# Minibinder mutations against a Stenotrophomonas glycosyl transferase family 28 C-terminal domain-containing protein

Target sequence: MIFMSCGSQLPFPRLVDMMQAWADQHPDTEVIVQAGEHDFISSTMKVHKSLDQQEFVKLIATCEVFISHAGMGNIITALELGTPLLIVPRRATLGEHRNDHQIDTAERFGKYPGVAVATDLPELMAQVDSLRHGSRSASAEASPEKEKLLNAVRSFVST

Starting binder sequence: GKELERDIEKFLSDLVKMLMNGYDEEKAFKIISKIIEKHGVSAEEFALTAIKVFRKNSAKLLKNVKLPEEMYDEVLYVTFVLLQKYVKSR

Structure prediction before any mutation:
Amino acid sequence: MIFMSCGSQLPFPRLVDMMQAWADQHPDTEVIVQAGEHDFISSTMKVHKSLDQQEFVKLIATCEVFISHAGMGNIITALELGTPLLIVPRRATLGEHRNDHQIDTAERFGKYPGVAVATDLPELMAQVDSLRHGSRSASAEASPEKEKLLNAVRSFVST
Amino acid sequence: GKELERDIEKFLSDLVKMLMNGYDEEKAFKIISKIIEKHGVSAEEFALTAIKVFRKNSAKLLKNVKLPEEMYDEVLYVTFVLLQKYVKSR
């Protein structure tokens, strides 16, 4: 199962269109979407306008890949849970955000292992495939959640 | 500790107000630097505590109004950038 979040407030048509194209080419894979204020209907994706916090966290924790806008909250949650993360940053030049803080966020976190960045459909296809086939350590359960987030924070503040 | 959490809560509340009314990076940096130095914490410890505090108390930080996701994301982004500035200044 793949989980995708546009965030709870702003529409993200570019991300939705990319994910729709991915889902249409992968009919054997369940895709669940948090659409927020982006109103659309899909025959190949399960769309939720909103999710409560417990459901949202559970979906991130149990999905194969979490695909998200580059909001700090979603990124931090994925890092805490150790979920493979693909970030699609909103762009001010496309009218998707008032500034390019998401681009900077994606650049900083995209250097961390288990985090990838995509800007278009070919990149999304490649990165989802790479993240789904990523190696899982036999001692992954021995890695503390706190240690994973600490390492990502160090990466952010060092760049 | 509880004193660190209260100091960070105050900082985050002030940062929300600044982002709404006019961001003053120099003032924000002085405040975050004083908290780090007072408590002797690393930037990473500050960040983890800020995440914890902000999640727990987000509704209280702005006149008991639930903060929009965009403001939550922006406050954490700016906090992390300030922490990076602190680390590079030492």

All structures and binding effects described here are computed predictions rather than measurements.

## 1. Mutant E44Q/Y77D

Once E44Q/Y77D is adopted, the binder is predicted to hold the target far more loosely. In the starting design, binder E44 forms a salt bridge with target R154, while binder Y77 lies against target H101 and F156 and hydrogen-bonds to D104. The mutant cannot be placed reliably on the target, so any explanation is an inference. Glutamine removes the bridging charge, and aspartate replaces a broad ring with a negative charge near acidic D104. The starting design remains the parent sequence.

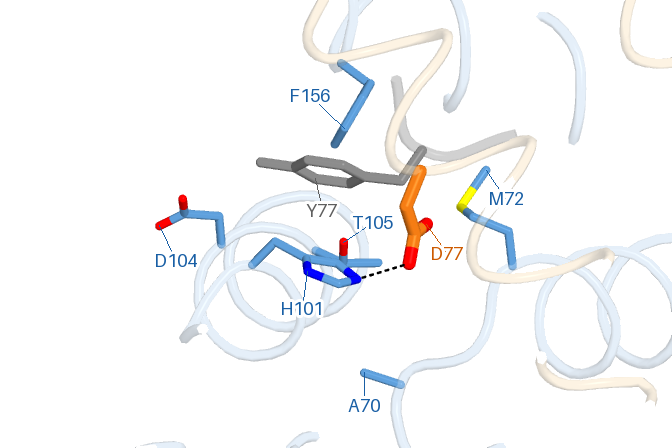
Binder mutation Y77D near target H101, D104 and F156, with the old side chain gray, the new one orange and target residues blue. Here and below, any dashes link polar atoms that lie close in one sampled model; the discussion ignores those that don't recur across predictions.

## 2. Mutant E44Y/L48I/L76K

Per the model, E44Y/L48I/L76K probably lowers affinity sharply, and it is discarded. In the parent sequence, binder E44 and L48 cover the target helix that carries L149, L150 and V153, and binder L76 rests on target M72. Again no dependable binding mode emerges. A charged lysine beside methionine is a plausible liability, but its effect cannot be separated from those of the other mutations.

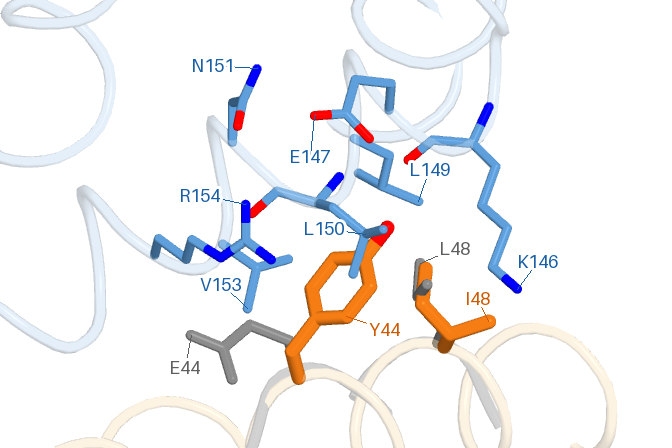
E44Y and L48I, laid onto the parent's pose, near target L149, L150, V153 and R154.

## 3. Mutant A47G/L67N/F80M

Here A47G/L67N/F80M raises predicted binding. Binder F80 reaches target M72, F109, V153 and F156, whereas M80 keeps only V153 and F156. Binder G47 retains just a trace of alanine's contact with V153, and N67, in a loop, grazes target Q9. Elsewhere, binder I51 gains target L149 and binder E69 settles against target S8, while binder K88 loses its hydrogen bond to the target backbone.

A flexible methionine may let the helices seat more comfortably than a rigid ring does, although the contacts alone do not explain the gain. All three mutations pass into the new parent sequence.

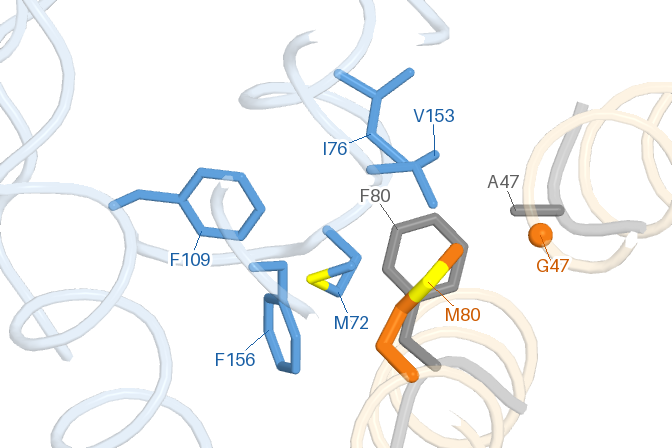
F80M and A47G with target M72, F109, V153 and F156.

## 4. Mutant K66L/L76I/Y77M

Consider K66L/L76I/Y77M, which tends to worsen modelled binding severely. Binder I76 still meets target M72, and position 66 gives up only a faint contact with target Q9. Binder M77 touches target T105 and F156 but loses tyrosine's contact with H101 and its hydrogen bond to D104. The links from binder E44 to target R154 and from binder E74 to target H101 also break, though E74 finds target R98. Methionine seems to supply the hydrophobic character of tyrosine without its polar anchor. The parent sequence is retained.

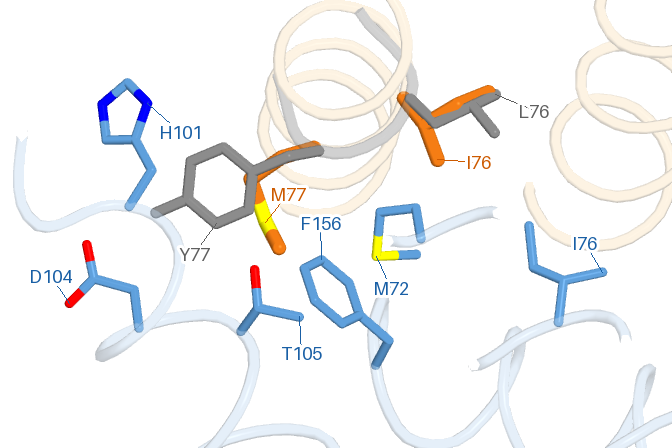
Y77M and L76I with target M72, H101, D104, T105 and F156.

## 5. Mutant G47A/D73N/Q84E

With G47A/D73N/Q84E in place, the binder is expected to bind about as before. Binder N73 preserves aspartate's hydrogen bonds to the backbone of target M72 and G73, suggesting that a short polar side chain matters more here than charge. Binder E84 turns a hydrogen bond with target R108 into a salt bridge. Restoring binder A47 recovers the contact with target V153, while binder I51 slips off target L149. Small effects may cancel, and the parent sequence stays.

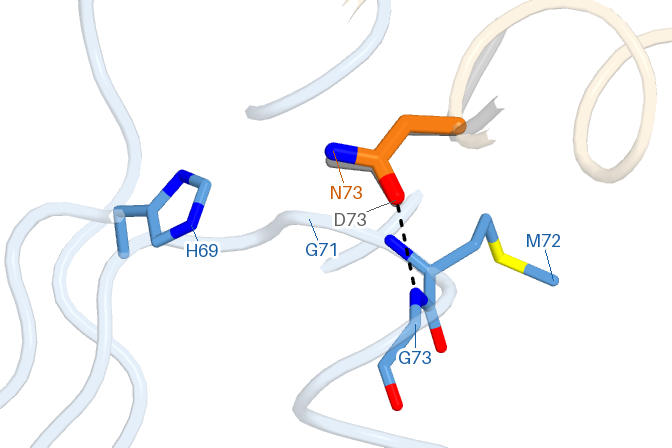
D73N beside target G71, M72 and G73.

## 6. Mutant D73E/K88E

The model indicates that D73E/K88E probably weakens affinity greatly. Binder E73 still touches target G71 but no longer hydrogen-bonds to the backbone of M72 and G73. Binder K88 has only a marginal contact with target T159 to lose. Position 73 is therefore the likelier cause, since glutamate's extra methylene may fit poorly so close to the target backbone. Neither mutation is kept.

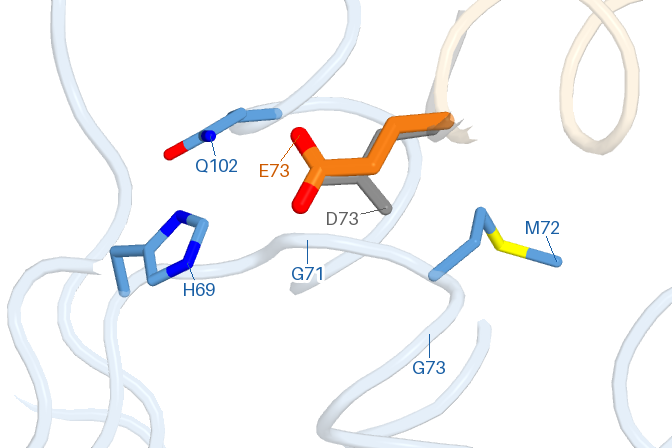
D73E beside target H69, G71, M72 and G73.

## 7. Mutant E45K/R55I

Here E45K/R55I lowers computed binding. Binder R55 forms a salt bridge with target E80, which the short, nonpolar isoleucine cannot replace. Binder E45 only brushes target L150, and K45 makes no lasting contact. The lost bridge is the simplest explanation, though a lysine near target K146 could also be unfavorable. Binder K88 regains its hydrogen bond to target T159, apparently without making up the difference. The parent sequence is unchanged.

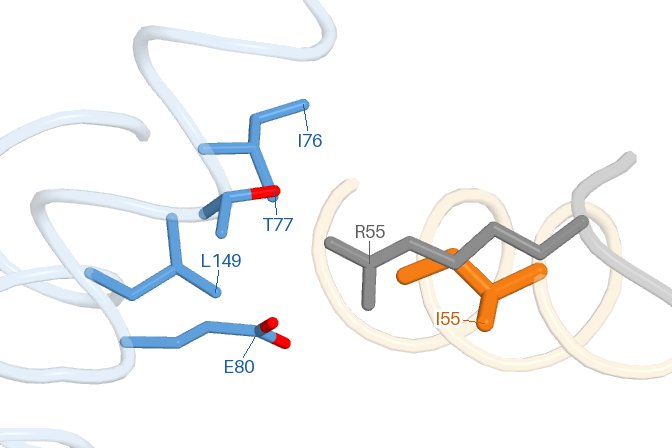
R55I near target I76, T77 and E80.

## 8. Mutant I51L/R55Y/Y77R

Consider I51L/R55Y/Y77R, for which predicted binding falls steeply. Binder L51 keeps isoleucine's contacts with target I76 and L149, but binder Y55 forfeits the salt bridge to target E80. Binder R77 hydrogen-bonds to target H101 while abandoning D104 and F156. Although arginine might seem a natural partner for D104, the site appears to prefer a ring that spans both its polar and hydrophobic residues. The mutant is set aside.

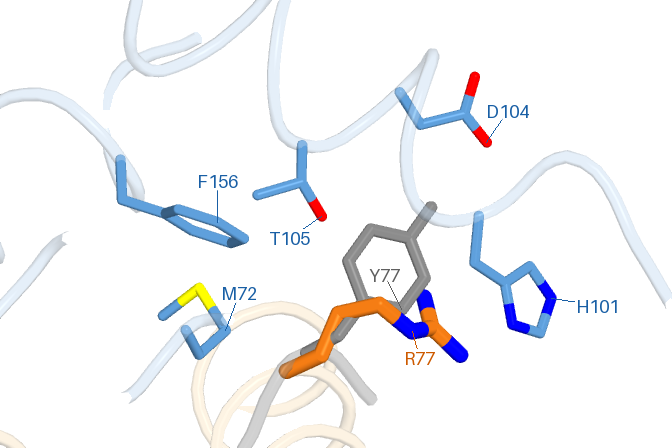
Y77R with target H101, D104 and F156.

## 9. Mutant L48A/V81N

Once L48A/V81N is introduced, the modelled binder holds the target much as before. Binder L48 contacts target K146 and L149, whereas the smaller A48 contacts L149 and L150, so bulk seems unnecessary against this helix. Binder N81 keeps valine's contact with target F156 and adds a hydrogen bond to R108. Meanwhile binder E44 draws away from target L150, and binder E74 sits less closely against target H101. Neither mutation enters the parent sequence at this step.

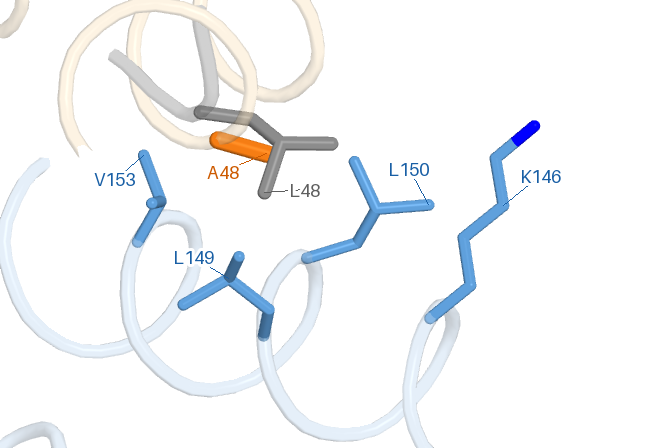
L48A facing target K146, L149, L150 and V153.

## 10. Mutant I51W/E69L/V81Y

According to the model, I51W/E69L/V81Y probably reduces affinity by a wide margin. Binder E69 lies along target G7 and S8, hydrogen-bonding to both the side chain and backbone of S8. Leucine cannot make these bonds and touches Q9 instead. Binder W51 still meets target I76 and L149, while binder Y81 only skims target R108 and F156. The lost polar anchor and an awkward fit of the larger rings may both contribute. The parent sequence stands.

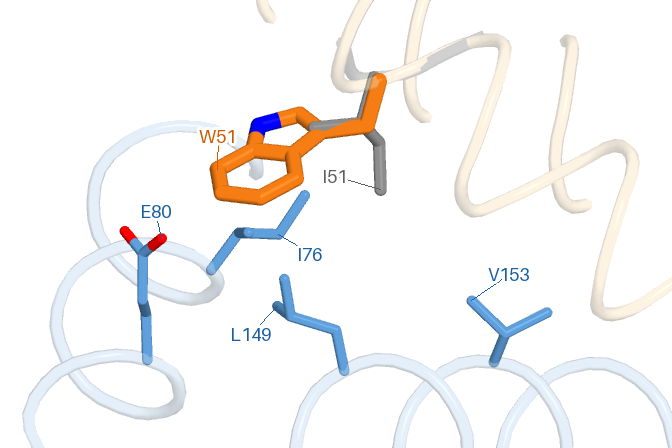
I51W with target I76, E80, L149 and V153.

## 11. Mutant E69R/M71Q/D73E

Here E69R/M71Q/D73E greatly lowers expected binding. Binder R69, like leucine, leaves target G7 and S8 for Q9, and binder position 71 stays clear of the target. This time binder E73 keeps the hydrogen bonds to target M72 and G73, so glutamate can reach that backbone, perhaps at some cost in strain. The clearest damage is at position 69, but D73E may share responsibility. Nothing is carried forward.

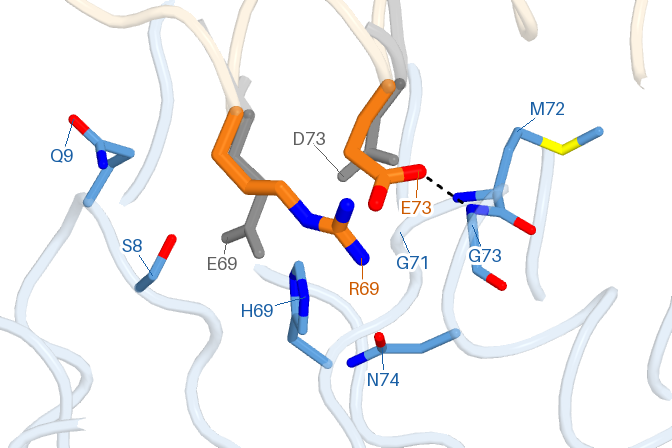
D73E and E69R with target S8, Q9, G71, M72 and G73.

## 12. Mutant E44Y/E74K/L83F

Consider E44Y/E74K/L83F, which tends to worsen binding drastically in the model. Binder Y44 lies across target V153, R154 and V157 but cannot form the salt bridge. Binder K74 loses glutamate's hydrogen bond to target H101, and binder F83 reaches target V157 no better than leucine does. Binder E69 also shifts from target G7 and S8 toward Q9. The charge reversal at 74 may thus unsettle the neighboring polar contacts, though it is not tested alone. The parent sequence is kept.

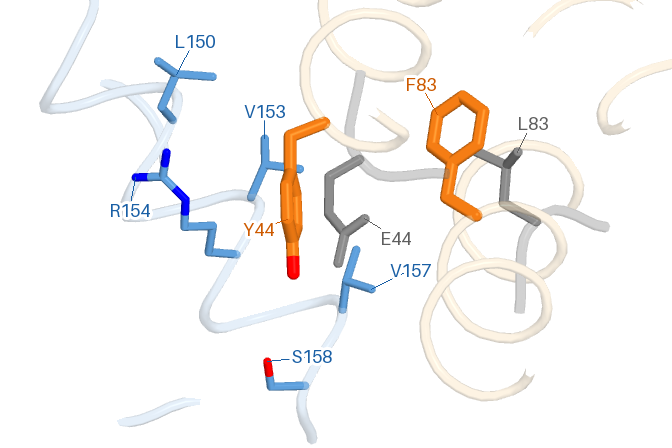
E44Y and L83F near target V153, R154 and V157.

## 13. Mutant I51S/E69S/E74Y

On adopting I51S/E69S/E74Y, the binder is predicted to bind far less tightly. Binder S51 hardly reaches the hydrophobic target residues I76 and L149. Binder S69 still hydrogen-bonds to target S8 but loses the backbone bond and the contact with G7. Binder Y74 leans on target H101 without glutamate's hydrogen bond. Each mutation erodes a different attachment, so the losses may accumulate, and the mutant is dropped.

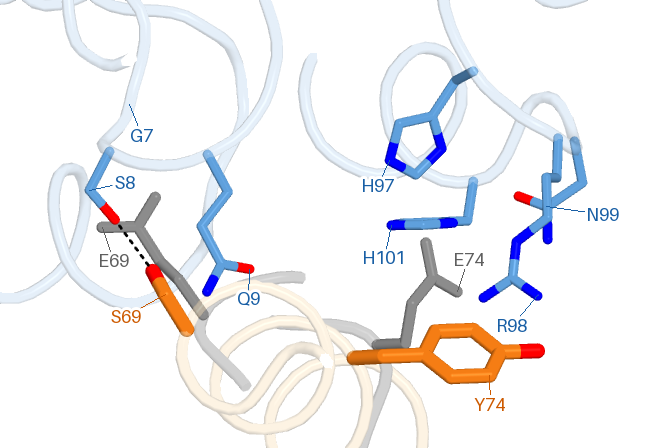
E69S and E74Y with target G7, S8, Q9 and H101.

## 14. Mutant Q84E/V87I

Per the model, Q84E/V87I probably leaves affinity about the same. Binder E84 again forms a salt bridge with target R108, but here gives up V157. Binder I87 makes firm contact with V157, which the smaller valine only grazes. Binder V81 also loses target F156. Gains and losses seem to balance, and the parent sequence is not replaced.

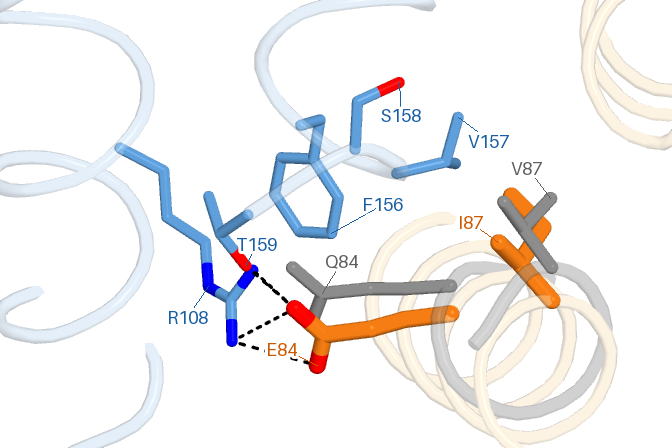
Q84E and V87I near target R108, F156 and V157.

## 15. Mutant L48A/V87I

Here L48A/V87I raises predicted binding, and both mutations are carried forward. Binder A48 again trades target K146 for L150, and binder I87 rests against target V157. Binder E45 now forms a salt bridge with K146, and binder Q84 adds a hydrogen bond to the backbone of V157. Binder E44 moves to target V153 and loses its bridge to R154, which therefore appears dispensable.

Each mutation appeared earlier in a neutral mutant. They may cooperate, or their earlier partners may have masked a benefit.

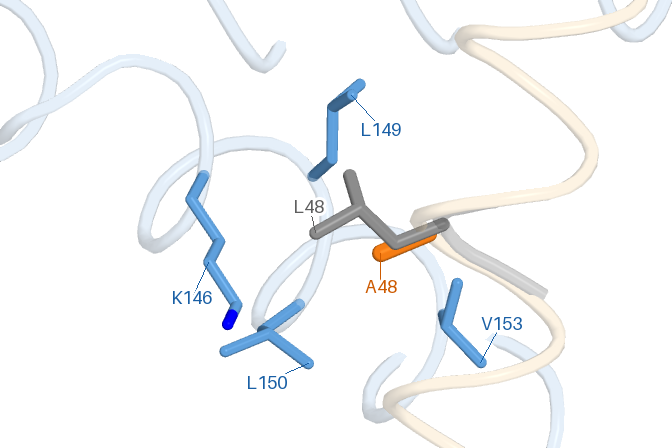
L48A with target K146, L149, L150 and V153.

## The resulting design and the target's preferences

The best design overall carries A47G/L48A/L67N/F80M/V87I. It has a confidently modelled interface and is predicted to bind far better than the starting design.

Final binder sequence: GKELERDIEKFLSDLVKMLMNGYDEEKAFKIISKIIEKHGVSAEEFGATAIKVFRKNSAKLLKNVKNPEEMYDEVLYVTMVLLQKYIKSR

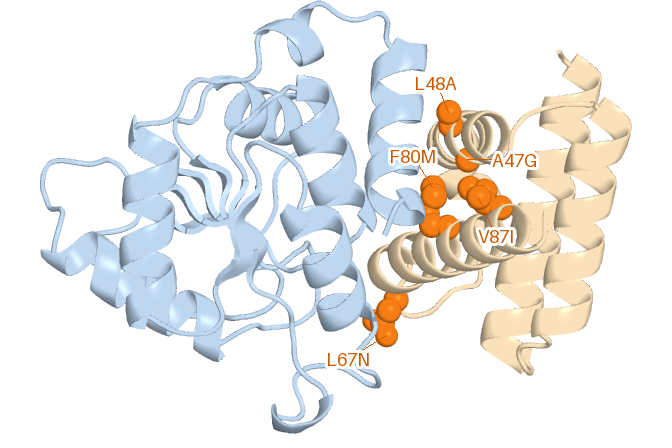
The whole final complex, with the target pale blue, the binder pale orange and side chains that differ from the start as orange spheres.

Because mutations were made in groups, preferences at single positions remain inferences. On the binder's fourth helix, the predictions favor glutamate at 69 for target S8, aspartate or asparagine at 73 for the backbone of target M72 and G73, and glutamate at 74 for target H101. They favor tyrosine at 77 to span target H101, D104 and F156, and glutamine or glutamate at 84 for target R108. Moderately sized hydrophobic residues complete this face, with binder L76 on target M72, binder M80 and V81 on target F156, and binder I87 on target V157.

On the third helix, the predictions favor a small residue at 47, alanine at 48, and isoleucine at 51 against target I76 and L149. Binder R55 and E45 provide complementary charges for target E80 and K146.

The changes to avoid are those that accompany predicted losses: replacing binder R55, E69, E74 or Y77, lengthening D73 to glutamate, placing lysine at 76, and introducing large rings at 44, 51 or 81.